Antibody Fv swaps against ChaB from Cyanobacteriota

ChaB sequence: MAYENIEQLPEDVKSKLPRGAQQIFLAAFNSAASDGLSEGNASQLAWNYVKTQYKQGSEGHWETIPEGGAGRTTTGTMPAS

Starting Fv, numbered sequentially along each chain: VH: EVQLVESGGGLIQPGGSLRLSCAASGLLEDDEWESWVRQAPGKGLEWVSVIYADGLTLYADSVKGRFTISRDNSKNTLYLQMNSLRAEDTAVYYCARFSRRSSSWGQGTLVTVSS VL: DIQMTQSPSSLSASVGDRVTITCQASQDSIRFFNWYQQKPGKAPKLLIYDIDKLQTGVPSRFSGSGSGTDFTFTISSLQPEDIATYYCQQLGPTRLTFGQGTRLEIK

Predicted starting complex, target first:
């Protein structure tokens, strides 16, 4: 049910997602499975978690969303004073 | 900013049913999700349920099997069907739309479950 | 399942004081961690997202920090308008869990 590392992820996940997104998928899937979700629902939730930081590009491969995604420096903090 | 307006709250007897609605001013994006969060009088925030843009739903254990979250995308409206209501379900029910970096909340609708 | 422990449950401080509120999560998957302010009769307002990022329009006296399972919210110099209840939230994969809340009052 749980995956030990990203190498064990399904091939369709590994072929579509960059390594950073594979780590997110792994963590979300294993957490959902630990909480008793079915494999189908755990997979669906893991994809939803990936979508918070990645979007599918024009060639079908996934890439980071420009704002606030993993591996990006945020734009400078807006002064609130 | 998305505007959210709840409706459907009221007074109901234990064991009764009620359906809450939450009308939104903008479409739900793929990186967003909508949730019901409740707050009993004088108490903290309690997450109730979530629906993701792809239709996946999750529930808090306290409501699982009694409450159903759903969405009508053509009306841009979130629903909460509440069955088998109990006194401990008495709360202000907020609908909220979340993304990684934002949240939008309605002003809440009061549900009172009392004999 | 993610459990959140927020401390303290209530706090009384003077204008100008530094205020610190903490949350501890039961699990270490923590990139999605927010802080909210709620005033009586109002919906919650997002102040801090992604652990340490300040929401637009929020004063710079508010800040967040943390890593792993331990998170901290700070008001560097308390103002009278900061009277509110504050909540942490972790957006875990299976739950959108709130802390129990911290009621902040002025002495």
């Amino acid at each position: 049910m749980a995956y030990e590392n990203i190498e064990q992820l399904p091939e369709d996940v590994k072929s579509k997602l960059p390594r950073g997104a594979q780590q997110i998928f792994l963590a979300a899937f294993n957490s959902a499975a630990s909480d008793g979700l079915s494999e189908g629902n755990a997979s669906q939730l893991a994809w939803n978690y990936v979508k918070t930081q990645y979007k599918q590009g024009s060639e079908g491969h996934w890439e980071t969303i420009p704002e606030g995604g993993a591996g990006r420096t945020t734009t400078g903090t807006m002064p609130a004073s | 900013e998305v505007q959210l307006v709840e409706s459907g709250g009221g007074l109901i007897q234990p064991g009764g049913s009620l359906r809450l609605s939450c009308a939104a001013s903008g479409l739900l994006e793929d990186d967003e999700w909508e949730s019901w969060v409740r707050q009993a009088p004088g108490k903290g925030l309690e997450w109730v349920s979530v629906i993701y843009a792809d239709g996946l739903t999750l529930y808090a254990d306290s409501v699982k099997g009694r409450f159903t979250i759903s969405r009508d995308n053509s009306k841009n409206t979130l629903y909460l069907q509440m069955n088998s209501l109990r006194a401990e379900d008495t709360a202000v029910y907020y609908c909220a739309r979340f993304s990684r970096r934002s949240s939008s909340w309605g002003q809440g609708t009061l549900v009172t479950v009392s004999s | 399942d993610i459990q959140m422990t927020q401390s303290p449950s209530s706090l009384s401080a003077s204008v100008g004081d530094r205020v610190t509120i903490t949350c501890q999560a039961s699990q270490d998957s923590i990139r999605f961690f927010n802080w909210y302010q709620q005033k009586p009769g109002k919906a919650p307002k997002l102040l801090i997202y992604d652990i340490d990022k300040l929401q637009t329009g929020v004063p710079s006296r508010f800040s967040g920090s943390g890593s792993g399972t331990d998170f901290t919210f700070t008001i560097s110099s308390l103002q009278p308008e900061d009277i509110a209840t504050y909540y942490c939230q972790q957006l875990g994969p299976t739950r959108l869990t709130f802390g129990q809340g911290t009621r902040l009052e002025i002495k």

All structures and binding effects here were computed predictions, not measurements.

1. The first mutant combined heavy-chain p.Leu58Phe with light-chain p.Lys53Arg and p.Leu96Ile. Leu58 had rested against target Leu37; the other two lacked stable contacts. When these swaps entered the starting baseline, predicted binding was greatly weakened. No reliable pose emerged to explain why, and the swaps were dropped.

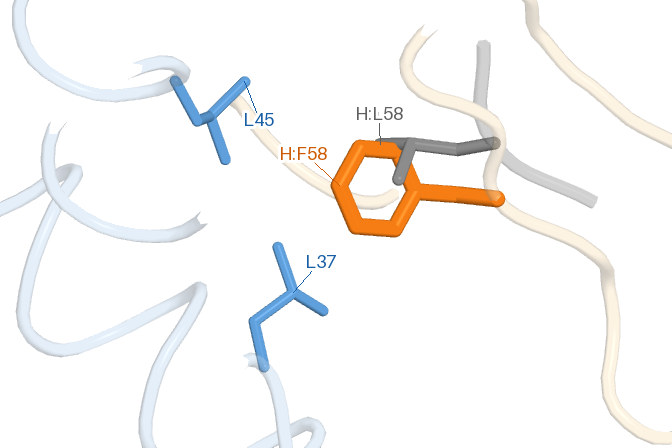
Heavy-chain p.Leu58Phe near target Leu37 and Leu45, with the old side chain gray, the new one orange and target residues blue. In every panel, a dashed line is a polar contact in that particular model; the description keeps to bonds found in a majority of the models.

2. Heavy-chain p.Asp54Leu, p.Arg100Leu and p.Arg101Tyr came together. Asp54 had hydrogen-bonded to target Gln44 and Asn48, Arg100 had contacted target Gln53, and Arg101 had grazed target Glu67. The mutant's modelled binding fell far short of the baseline, which stayed. Its placement was uncertain. Leucine cannot make aspartate's side-chain hydrogen bonds, one possible cause.

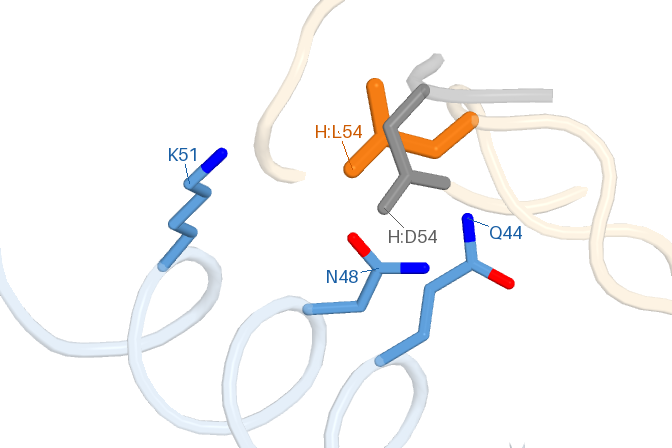
Heavy-chain p.Asp54Leu near target Gln44, Asn48 and Lys51.

3. Heavy-chain p.Arg101His replaced the arginine grazing target Glu67. The predicted complex was likely no different in strength, so the baseline stayed. Histidine brushed target Gly69, and light-chain Asp50 neared the similarly charged target Glu67. One marginal contact apparently substituted for another.

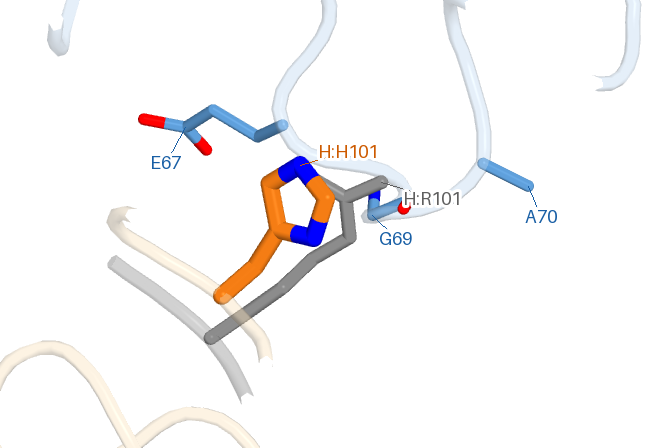
Heavy-chain p.Arg101His near target Glu67, Gly69 and Ala70.

4. The swaps were heavy-chain p.Leu56Asn and light-chain p.Thr56Val and p.Thr94Lys. Leu56 had lain against target Asn41, Gln44 and Leu45; Thr56 had no lasting contact; Thr94 had touched target Ala32 and hydrogen-bonded to target Asp35. The predicted outcome for binding was a steep decline, and all were discarded. Without a dependable pose, poorer nonpolar packing around target Leu45 was only a possible explanation.

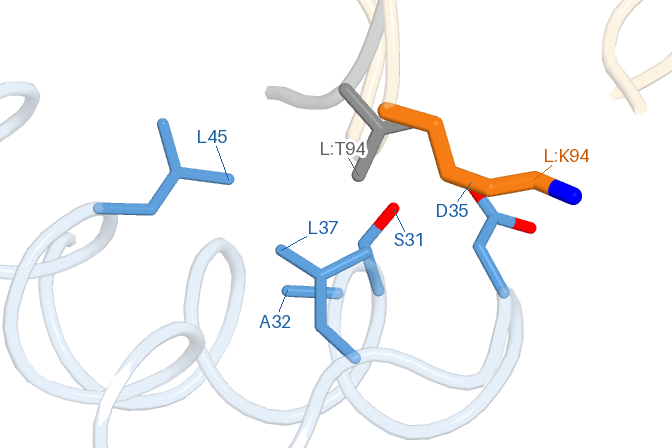
Light-chain p.Thr94Lys, laid onto the earlier pose, near target Ala32, Asp35 and Leu45.

5. Light-chain p.Phe32Pro was paired with light-chain p.Lys53Arg. Phe32 had leaned on target Tyr49 and Gln53, while Lys53 had no consistent partner. With both introduced, predicted affinity rose, giving a new baseline. The pose shifted, and Pro32 only skimmed target Tyr49, Thr52 and Gln53. Arg53 formed a salt bridge with target Glu67 and touched target Gly71 and the like-charged Arg72. Light-chain Asp52 paired with that Arg72, and heavy-chain Arg101 hydrogen-bonded to the target Pro66 backbone. Engaging this loop probably helped, though neither swap was isolated.

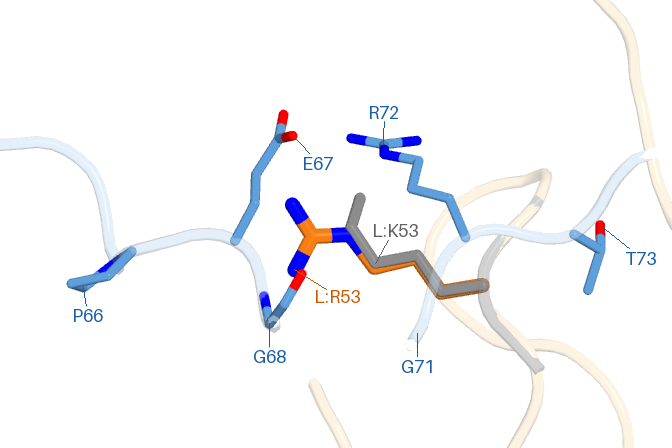
Light-chain p.Lys53Arg, with the old binder laid onto the new pose, near target Glu67, Gly71 and Arg72.

6. Heavy-chain p.Trp33Arg replaced a ring lying against target Thr52. The computed binding result was a large gain, and this mutant became the baseline. Arginine kept that contact and added target Tyr49, while light-chain Ile30 reached target Ile24. A long, flexible cation may have suited the aromatic Tyr49 surface better than a rigid indole.

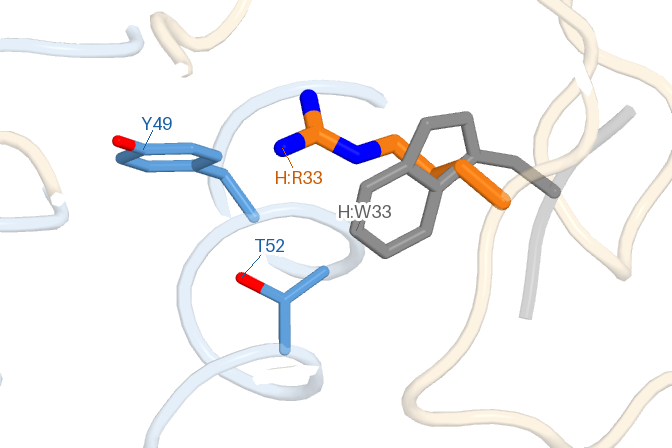
Heavy-chain p.Trp33Arg near target Tyr49 and Thr52.

7. Heavy-chain p.Asp54Tyr accompanied light-chain p.Tyr49Arg. Asp54 had hydrogen-bonded to target Gln44 and Asn48, and the framework tyrosine to the target Gly68 backbone. When these swaps entered the baseline, predicted binding was sharply weakened; neither was kept. No trustworthy pose was found. This second setback involving Asp54 suggested that its compact hydrogen-bonding group mattered, although it was never changed alone.

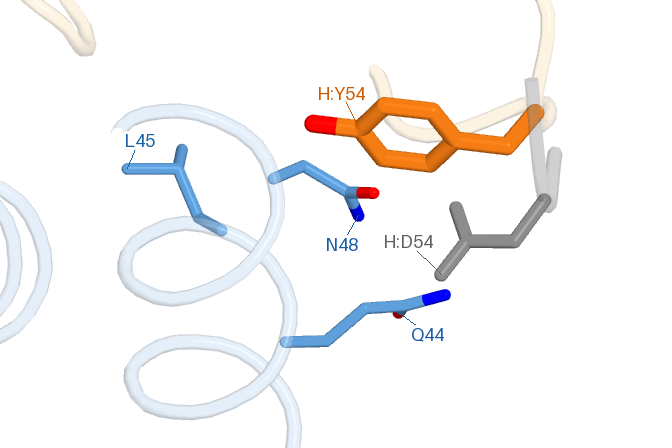
Heavy-chain p.Asp54Tyr near target Gln44, Leu45 and Asn48.

8. This mutant carried light-chain p.Phe33Leu and p.Arg53Lys. Phe33 had no regular target contact; Arg53 had touched target Arg72 and formed a salt bridge with target Glu67. Modelled binding paralleled the baseline, which was retained. Leu33 stayed unengaged, Lys53 touched Glu67 without the bridge, and light-chain Asp52 lost its bonds to target Arg72 and Thr73. Those polar links therefore seemed dispensable.

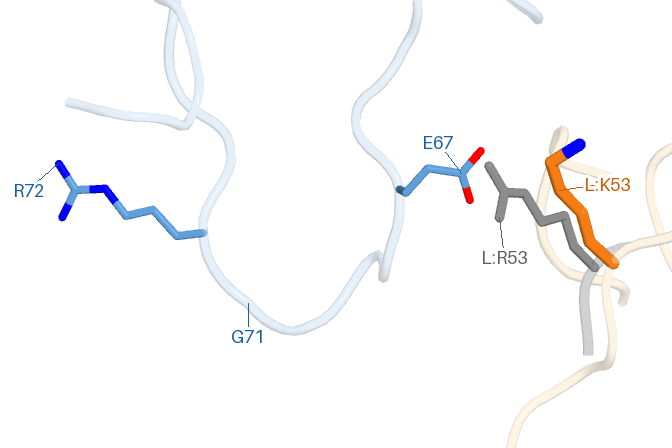
Light-chain p.Arg53Lys near target Glu67, Gly71 and Arg72.

9. Light-chain p.Tyr49Phe removed the hydroxyl bonded to the target Gly68 backbone. The modelled complex was likely as tight as before, and the baseline stood. Phenylalanine lay against target Gly68 and Gly69, while heavy-chain Arg100 left target Ile65. Ring packing may have offset the losses.

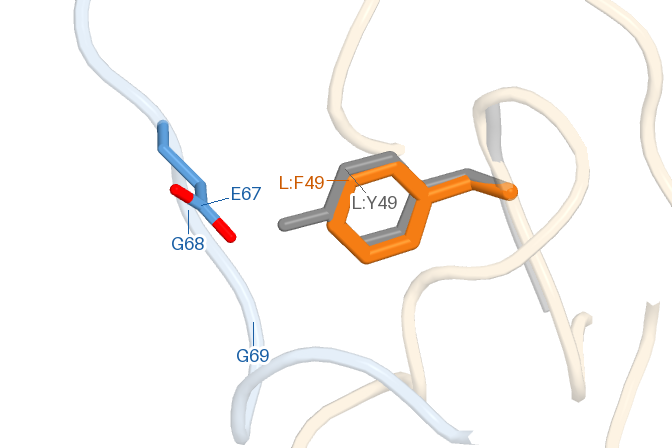
Light-chain p.Tyr49Phe near target Glu67, Gly68 and Gly69.

10. The swaps were heavy-chain p.Asp30Gly and p.Arg101Lys, plus light-chain p.Gly92Leu. Asp30 and Gly92 had grazed target Lys51 and Tyr49, respectively, and Arg101 had hydrogen-bonded to the target Pro66 backbone. The outcome was a large decline in predicted binding, so the baseline remained. Gly30 and Leu92 kept those faint contacts, but Lys101 lost the hydrogen bond. Light-chain Thr94 left target Ala32, although light-chain Asp50 gained bonds to target Arg72. The lost contacts or altered backbone flexibility could have been responsible.

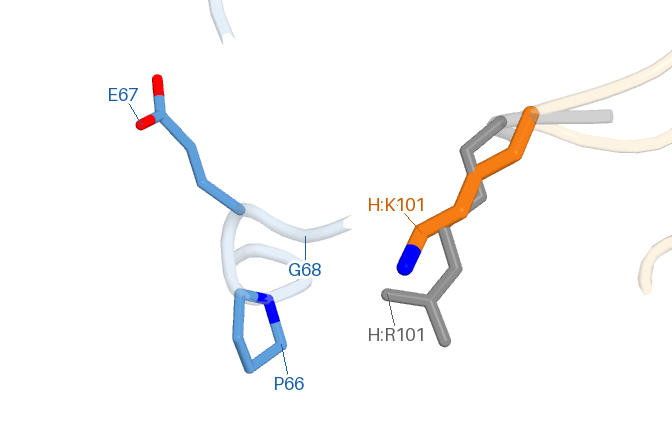
Heavy-chain p.Arg101Lys near target Pro66, Glu67 and Gly68.

11. Light-chain p.Gly92Val alone replaced the glycine brushing target Tyr49. With valine introduced, predicted affinity fell, and glycine was kept. Val92 made a backbone hydrogen bond with that tyrosine, and packing appeared at target Ser31, Leu37 and Gln53. However, heavy-chain Arg33 lost target Tyr49, heavy-chain Arg100 lost target Ile65, and light-chain Pro32 lost target Gln53. A branched residue probably reshaped the loop and unsettled the surrounding fit.

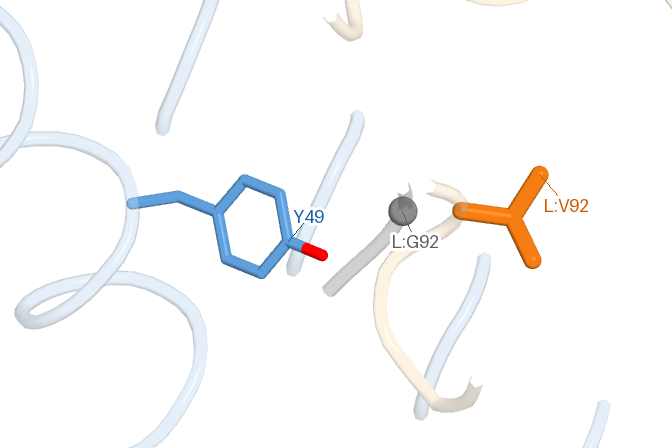
Light-chain p.Gly92Val, with the old binder laid onto the new pose, near target Tyr49.

12. Light-chain p.Arg53Tyr and p.Arg95Lys replaced arginines salt-bridged to target Glu67 and Asp35, respectively. The computed binding result was parity with the baseline, which stayed. Tyr53 hydrogen-bonded to target Glu67 and Arg72, Lys95 scarcely reached Asp35, and heavy-chain Arg101 gained contact with Glu67. Either the new contacts compensated, or the bridges had contributed little.

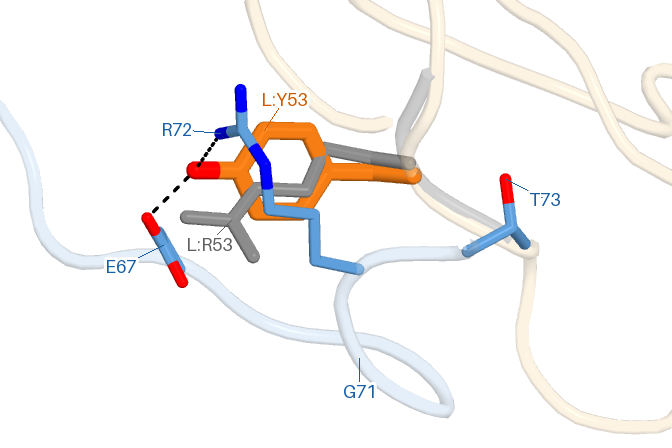
Light-chain p.Arg53Tyr near target Glu67, Gly71 and Arg72.

13. Light-chain p.Asp52Ser altered a residue with a salt bridge to target Arg72 and backbone hydrogen bonds to target Thr73. When it was introduced, predicted binding was essentially unchanged, and the baseline held. Serine preserved the backbone bonds and hydrogen-bonded to Arg72, so the negative charge appeared unnecessary.

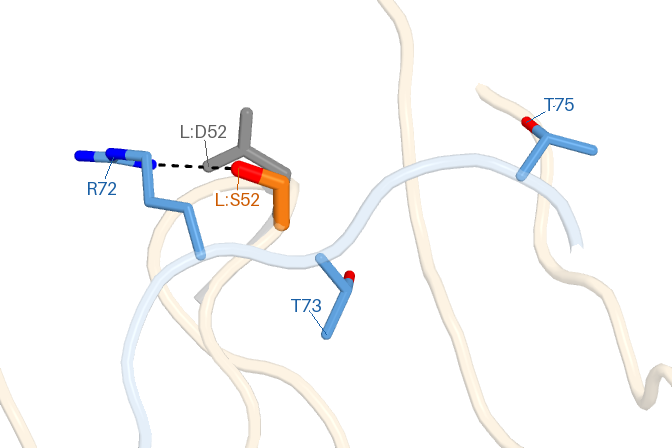
Light-chain p.Asp52Ser near target Arg72, Thr73 and Thr75.

14. Heavy-chain p.Asp31Asn and p.Arg101Tyr joined light-chain p.Thr94Ile. Asp31 had touched target Ile65, Arg101 had bonded to the target Pro66 backbone, and Thr94 had rested on target Ser31 and Ala32. The mutant outperformed the baseline in predicted binding and replaced it. In a shifted pose, Asn31 still met Ile65, while Tyr101 hydrogen-bonded to that residue's backbone and covered target Ile65 through Glu67. Ile94 contacted target Asp35 and Leu45. Light-chain Pro93 also reached Leu45, and light-chain Tyr49 bonded to Glu67, while light-chain Asp52 lost its salt bridge. Broader nonpolar packing plausibly helped, but no single swap could be credited.

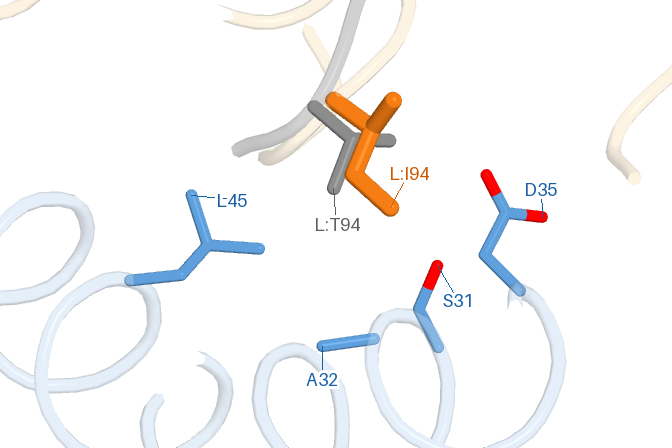
Light-chain p.Thr94Ile near target Ser31, Ala32, Asp35 and Leu45.

15. Light-chain p.Pro32Gln and p.Gly92Ile replaced a proline against target Gln53 and a glycine grazing target Tyr49. The predicted complex was likely looser than the baseline's, and both were dropped. Gln32 contacted that tyrosine and hydrogen-bonded to target Thr52; Ile92 remained marginal. Despite other added contacts, heavy-chain Arg33 lost target Tyr49, and light-chain Ile30 and Ile94 lost target Gln23 and Leu45, respectively. The resemblance to the valine mutant made bulk at position 92 a suspect.

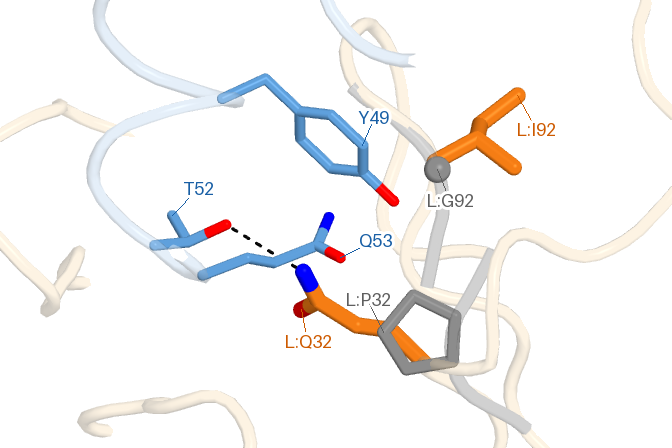
Light-chain p.Pro32Gln and p.Gly92Ile near target Tyr49, Thr52 and Gln53.

Mutant 14 was the best overall, with predicted binding far above the start. It carried heavy-chain p.Asp31Asn, p.Trp33Arg and p.Arg101Tyr, and light-chain p.Phe32Pro, p.Lys53Arg and p.Thr94Ile.

Final Fv: VH: EVQLVESGGGLIQPGGSLRLSCAASGLLEDNERESWVRQAPGKGLEWVSVIYADGLTLYADSVKGRFTISRDNSKNTLYLQMNSLRAEDTAVYYCARFSRYSSSWGQGTLVTVSS VL: DIQMTQSPSSLSASVGDRVTITCQASQDSIRPFNWYQQKPGKAPKLLIYDIDRLQTGVPSRFSGSGSGTDFTFTISSLQPEDIATYYCQQLGPIRLTFGQGTRLEIK

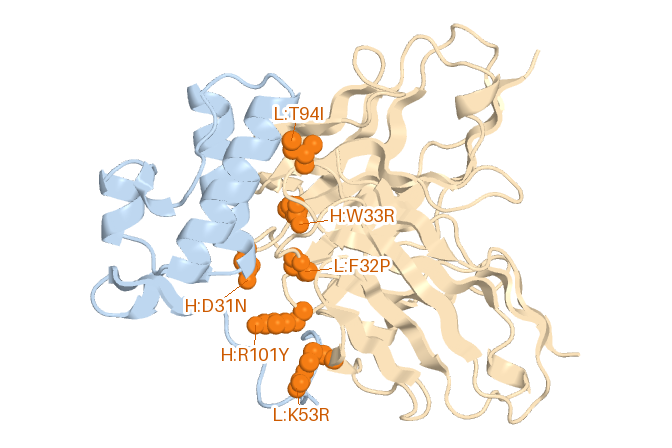
The final complex, with ChaB pale blue, the Fv pale orange and side chains differing from the start as orange spheres.

The predictions favored a close fit along target Gln44 to Gln53. Heavy-chain Arg33, against target Tyr49 and Thr52, gave the only gain traced to one swap. Nearby, the favored design kept short, polar heavy-chain Asp54 bonded to target Gln44 and Asn48. It surrounded target Leu45 with aromatic or nonpolar side chains: heavy-chain Tyr52, Leu56 and Leu58, and light-chain Pro93 and Ile94. Compact light-chain Pro32 at target Gln53 and aromatic heavy-chain Tyr101 over target Ile65 to Glu67 were, like Ile94, favored only within combinations. Light-chain positions 49, 52, 53 and 95 tolerated losing individual hydrogen bonds or salt bridges. The predictions argued against bulky replacements for light-chain Gly92 and, less certainly, against larger hydrophobic residues at heavy-chain 54 or added polarity around target Leu45.